Target, a bacterial GIY-YIG domain-containing protein: MPIEDYYSKSESANVTFGPKQLRFSAALVKKYDLSNYKHARIGIDSELRRIYFAFQESGGPGIAKFWGRAEKKSGSKNIAMGSIYSDYDWLAPMQKEKDPAKRQFELEVIDPLDTEIYPKYKYFVTVGYAWAPDRNFHDESNYPEEPGVYRLKKDGEVVRIGETNNLSRRLKDHLKDFHGEVDTFDFEIVANDEERKAEQKRLFETFRANVGRLPKLNPQAS

Starting minibinder, 84 residues: MTRPELIRQLTAISQDYAGRIEKGESAEEAIRLFREYYQRSKEAAAAGLPSLPPADQQFARGYLRQSQAALLHALERRLRALRR

Co-folded model of the target and the binder:
């Protein structure tokens, strides 16, 4: 008697980033009854790291085609990424990612009672790490034992940007050094060292473009 | 009201609700808590922003957007955890 591995045979309902396209699995198309739509309106929110979607029959300027190989309702569908990967640098890692599990995301439904973008979009995916809410800097129980990128703040102003392989250890060191100069912090969990350093560099570049200098508590020669 | 006072008020609201959303026992409770946060943060901003100089208003609006985004992500993380 041959041994038979038992796995769920159904494809997961997910959105997959490909080199040139965004693929909506057949299970996803069935789950949300998307087979009858030929087009998608796409919105990008770089602060939330989200791609938003509204599916529709009609095309138009700026409206993407939402196409599949099969005419049957069980087929997967695609949206061409066009220049999106080059226009939004936080998406570039998804284009290069070889592990399918790391470039697959659950399609989420926008709460209809919230956000300025709800009237236009219904679905979204979140790509990458999201900022945690601001936490009290003087309460060490708030310090995660995780690798990440962080921002130290005083009255909402970012005063330090950093990265570390251990947020708890780094924040305890900063608590000793910056007593009275920091009241809150936020962070993103970023396990990969290269991604973490690239994210810190992006945050410095954005801060310098907006403010004209590095944050006050960062070494200025770095 | 001054910018530091408004930012402290907005921060206090976000910290209170973030903790409660992260511990929400049901999807309905977590969503209700987020809706309360969103309304209260908008009300606090609406009350405090008119008394600020234009540059401080711009700063405070940016801070509010970032807080709202972080709280929305916290809600979504909780909803995923509850669906397991």

The binder's three helices face a site built from target loops, strands and a helical stretch. It includes nonpolar L48, L113 and P133, acidic E47 and D155, and basic R50. Every structure and binding effect here is a computer prediction, with nothing measured. Each candidate is compared with its parent, the best design up to that point, and all mutations are in the binder.

## Candidate 1: Y38→R, L71→V, E76→G

Y38 in helix 2 has no steady partner. In helix 3, L71 rests against target P133 and E76 forms a salt bridge with target R50. The binder carrying these mutations is predicted to bind far less well than the parent. No reliable pose emerges. A shortened nonpolar side chain, a lost salt bridge and a helix-loosening glycine could each contribute.

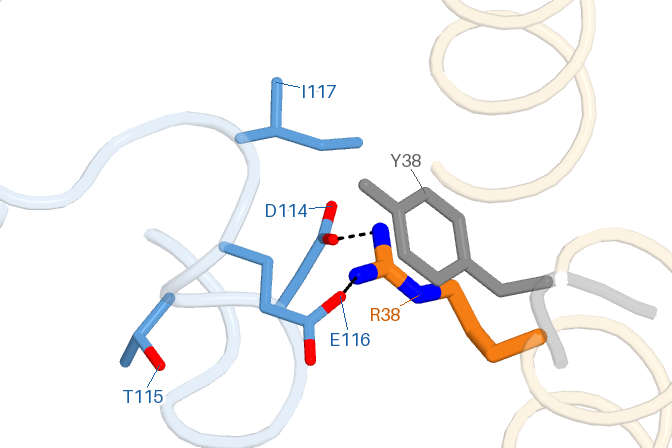
Y38→R near target D114, T115, E116 and I117, with the old side chain gray, the new one orange and target residues blue. Dashes in these pictures mark polar contacts in a single prediction; the discussion ignores those that don't recur across predictions.

## Candidate 2: R3→E

R3 in helix 1 only grazes target E157. The predicted interaction suffers, and the variant's placement is uncertain. Reversing the charge probably introduces repulsion near the target's acidic D155 and E157.

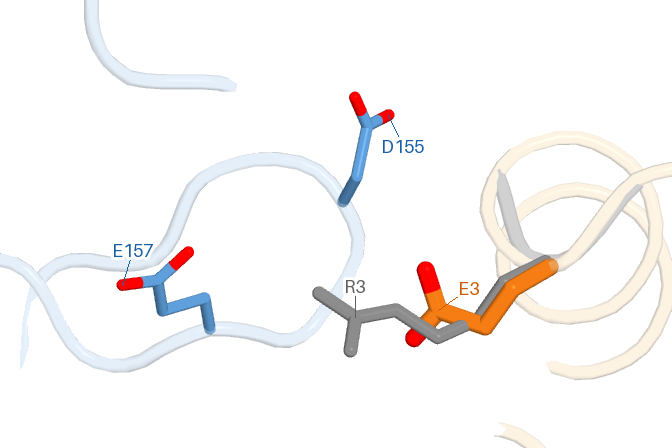
R3→E, overlaid on the parent's pose, with target D155 and E157.

## Candidate 3: R80→Y

R80 in helix 3 forms a salt bridge with target E108. Relative to the parent, the tyrosine makes a poorer predicted binder. The pose is unresolved, but a neutral ring cannot replace the charge pairing, which may explain the loss.

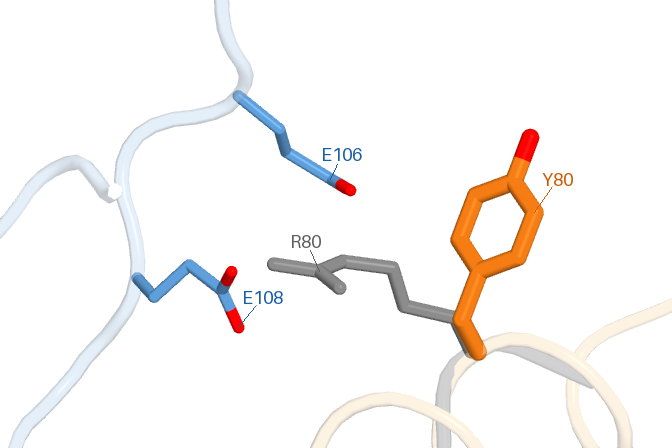
R80→Y, overlaid on the parent's pose, with target E106 and E108.

## Candidate 4: Q15→M

Q15 in helix 1 brushes target D134, R135, N136 and T184. After the mutation, the binder is predicted to hold on much more tightly than the parent.

M15 lies against target D134, R135 and N136. Helix 3 also gains contacts: A69 with target E47, L72 with target L48, and A74 with target P133. Although these loop residues are polar, flexible methionine can cover their backbone and side-chain carbons, likely seating the binder better. This candidate becomes the parent.

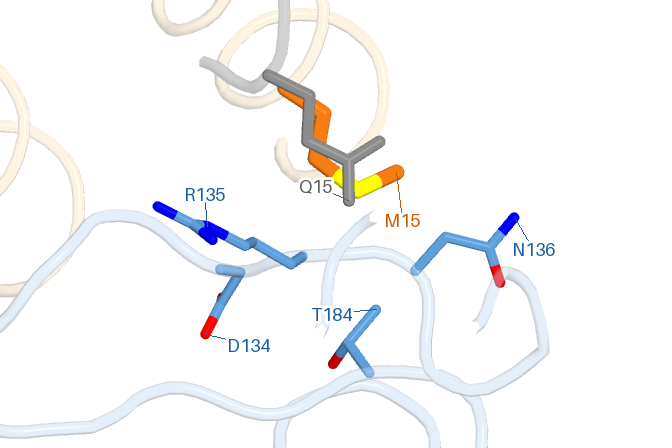
Q15→M with target D134, R135, N136 and T184.

## Candidate 5: Q66→E

Q66 in helix 3 lightly touches target E47, R151 and K153. Predicted affinity is sharply down.

E66 forms a salt bridge with target R151 but sits near the like charge of target E47. Binder I31 gains contact with target L113, while F34, A69 and L72 lose target L113, E47 and L48, respectively. The new charge pair apparently fails to pay for the disturbed packing.

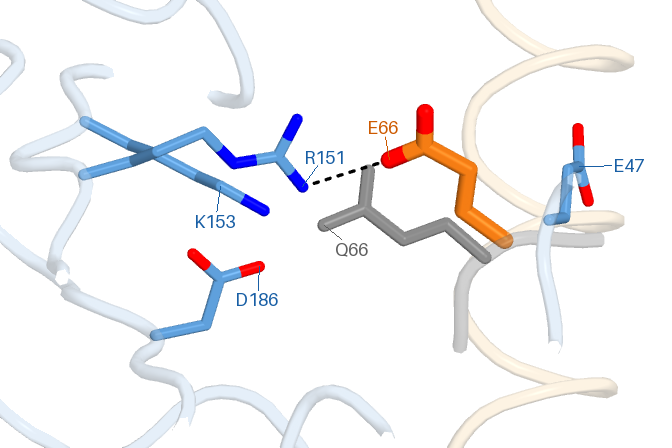
Q66→E with target E47, R151, K153 and D186.

## Candidate 6: P4→A, R35→I, A69→L

P4 in helix 1 touches target D155. R35 in helix 2 lies along target L113 and pairs with target E116, and A69 in helix 3 meets target E47 and L48. In the model, these mutations leave the binder binding far less tightly.

A4 keeps its contact, I35 loses both, and L69 retains only target L48. Binder F34, Y38 and A74 also lose contacts, despite gains at I31 and R65. Removing the arginine and crowding position 69 are both plausible causes.

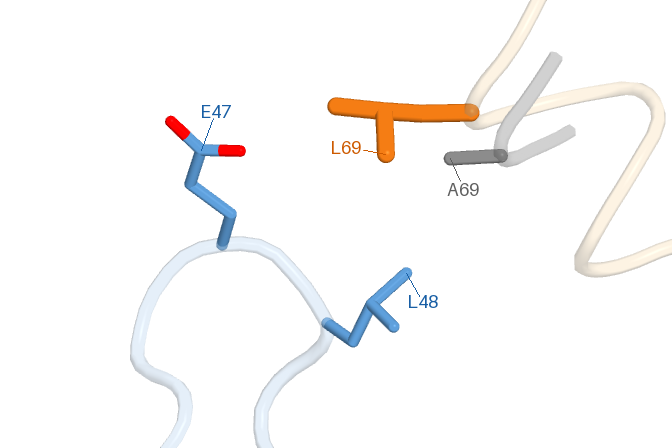
A69→L with target E47 and L48.

## Candidate 7: A18→D, R35→G, F59→Y

A18 in helix 1 touches target P133, R35 engages target L113 and E116, and F59 in helix 3 covers target G156 and E157. This variant falls far short of the parent in predicted binding, with no dependable pose. A charge beside the proline or the loss of R35 could be responsible, though no mutation is isolated.

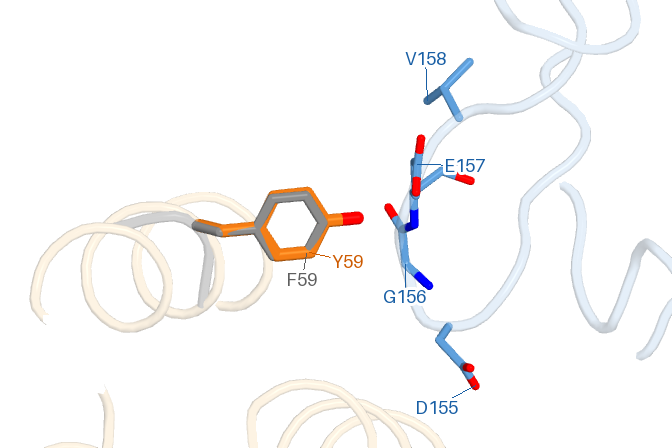
F59→Y, overlaid on the parent's pose, with target D155, G156, E157 and V158.

## Candidate 8: K23→R, Q66→E

K23 in helix 1 has no lasting target contact, and Q66 skims target E47, R151 and K153. The computed interaction suffers badly.

R23 remains unengaged, and E66 again pairs with target R151. Binder M15 gains target T184, but Y38, A69 and H73 lose target I117, E47 and L48, respectively. Both E66 variants break the A69 contact, suggesting that glutamate unsettles this part of the interface.

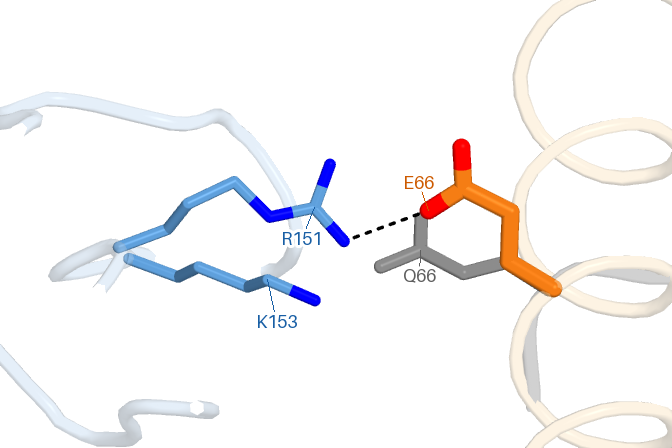
Q66→E with target R151 and K153, the parent overlaid on the new pose.

## Candidate 9: A69→H

A69 sits against target E47 and L48. Histidine makes this a poorer predicted binder than the parent.

H69 reaches target L48, R50 and Y118, hydrogen bonding to the tyrosine, but the pose shifts. Binder L72 and H73 leave target L48, F34 leaves target L113, and E76 approaches the like charge of target E108. The larger side chain seems to gain contacts at its neighbors' expense.

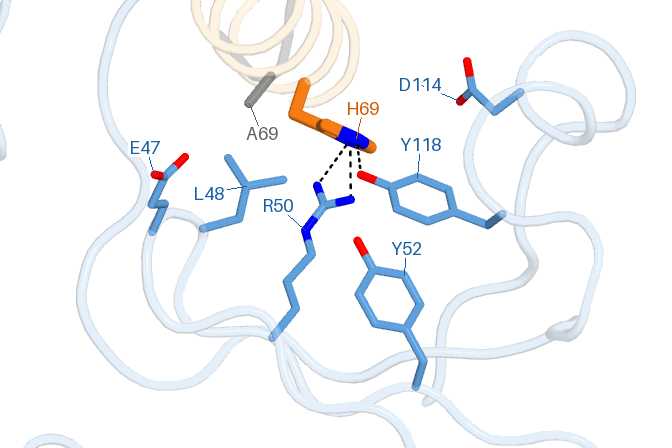
A69→H with target E47, L48, R50, Y52, D114 and Y118.

## Candidate 10: R35→L, R65→H, A70→M

R35 engages target L113 and E116. In helix 3, R65 has marginal contact with target E47, and A70 abuts target P133. With these mutations, the binder is expected to hold on far more loosely. It cannot be placed with confidence. Leucine cannot form the salt bridge and methionine may crowd the proline, but their effects are inseparable here.

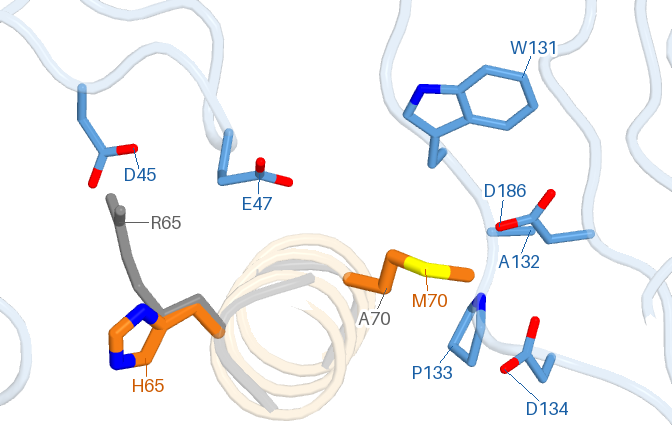
A70→M and R65→H, overlaid on the parent's pose, near target E47, W131, A132, P133 and D134.

## Candidate 11: Y38→W, F59→D, A74→W

Y38 touches target I117, F59 covers target G156 and E157, and A74 in helix 3 meets target P133. Predicted affinity is up.

W74 spans target A132 and P133. Neither W38 nor D59 has a steady partner, and binder L72 and H73 lose target L48. A broad ring against the nonpolar loop residues is a plausible source of the gain, although W74 is not tested alone. All three mutations pass into the new parent.

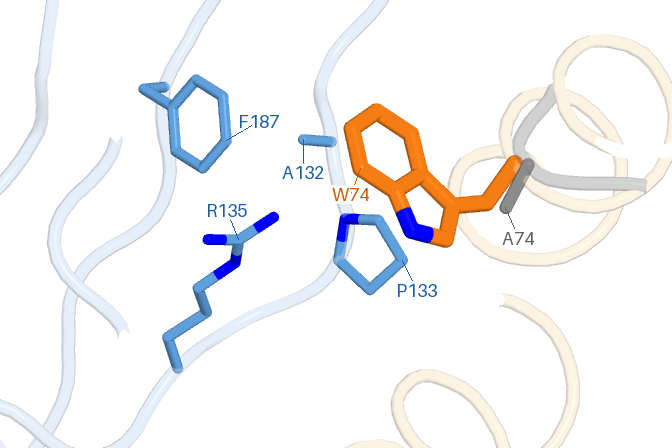
A74→W with target A132, P133, R135 and F187.

## Candidate 12: A45→G, D59→F

Neither A45 in helix 2 nor D59 in helix 3 contacts the target steadily. The computed result is a binder that binds more tightly than the parent.

G45 makes no contact either, while the restored F59 again covers target G156 and E157. Binder I31 now meets target L113, W38 meets target I117, and Q66 hydrogen bonds to target K153. A ring probably suits the exposed glycine backbone better than an acid does beside E157, though G45 may contribute. This candidate becomes the parent.

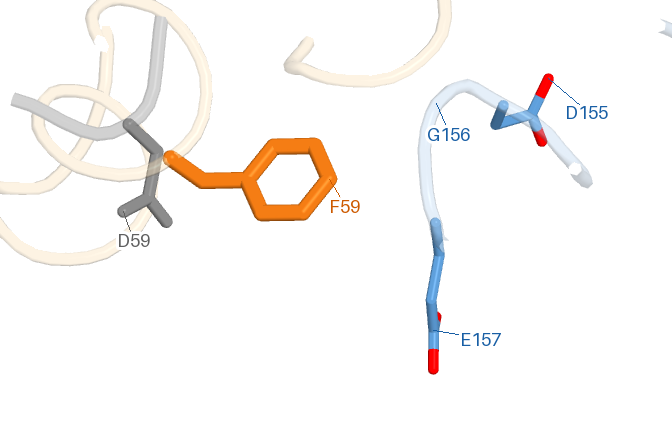
D59→F with target D155, G156 and E157.

## Candidate 13: R3→K

R3 just reaches target E157. The lysine variant roughly matches the parent in predicted binding.

K3 has no steady contact. Binder E22 gains a salt bridge with target R135, while P4 loses target D155. Together with R3→E, this suggests that charge matters more here than a specific contact. The parent keeps R3.

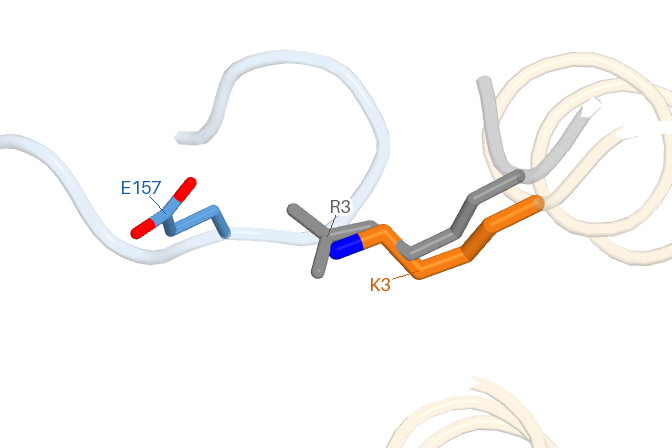
R3→K with target E157.

## Candidate 14: M15→R, A69→I, R83→Y

M15 lies along target D134, R135 and N136, A69 meets target E47 and L48, and R83 in helix 3 forms a salt bridge with target D111. The predicted interaction suffers greatly, and no trustworthy pose is found. A positive charge near target R135, added bulk at position 69 and the lost salt bridge are all possible causes.

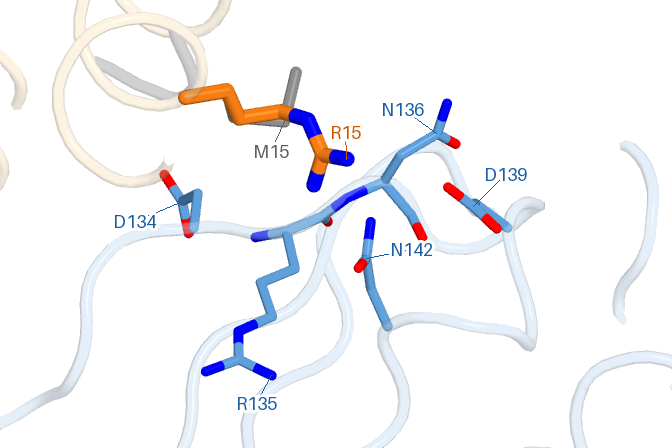
M15→R, overlaid on the parent's pose, with target D134, R135, N136, D139 and N142.

## Candidate 15: L79→F

L79 in helix 3 makes only faint contact with target D111. Relative to the parent, phenylalanine makes a far poorer predicted binder.

F79 finds no steady partner. Binder W38 and L72 lose target I117, and Q66 loses its hydrogen bond to target K153. Local contacts do not explain these wider losses.

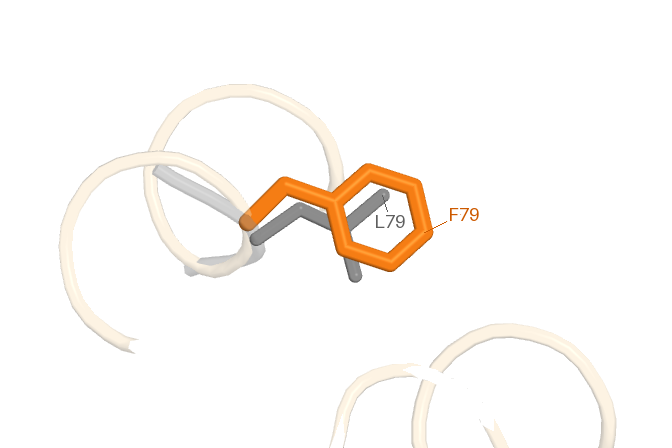
L79→F with the parent overlaid on the new pose and no target residue near enough to draw.

## What the target wants

Candidate 12 is the best overall. It differs from the start by Q15→M, Y38→W, A45→G and A74→W, has a confidently modelled interface, and is predicted to bind far better.

Final sequence: MTRPELIRQLTAISMDYAGRIEKGESAEEAIRLFREYWQRSKEAGAAGLPSLPPADQQFARGYLRQSQAALLHWLERRLRALRR

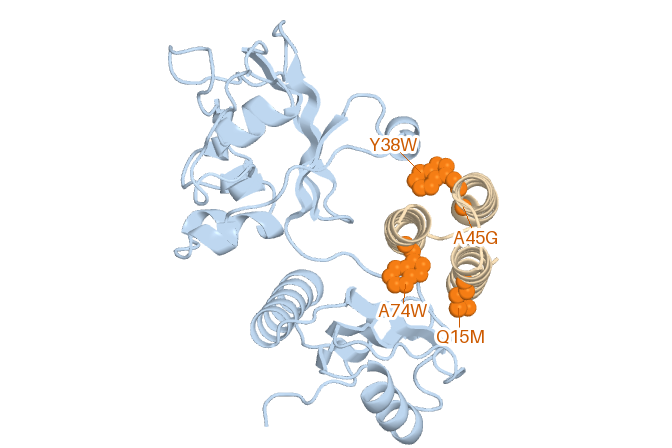
The final complex, with the target pale blue, the binder pale orange and side chains that differ from the start as orange spheres.

The predictions favor nonpolar cover for the target's A132–N136 loop. Methionine at binder position 15 has the clearest support. A18, A70 and L71 surround target P133, joined by W74, which also reaches target F187. An aromatic F59 suits target G156 and E157, while binder I31, F34, W38, L72 and L75 cover target L113 and I117.

Polar contacts complete the modelled interface. Binder R8, R35, E76 and R83 pair with target D155, E116, R50 and D111, respectively, and Y63 and Q66 hydrogen bond to target D134 and K153. Every candidate replacing R35 is predicted to bind worse, though each carries other mutations too.

The predictions also favor a small residue at binder position 69, a positive one at 3, and arginine over tyrosine at 80. They disfavor glutamate at 3 or 66 and phenylalanine at 79. A new salt bridge or hydrogen bond appears to be a poor trade when it disrupts the surrounding packing.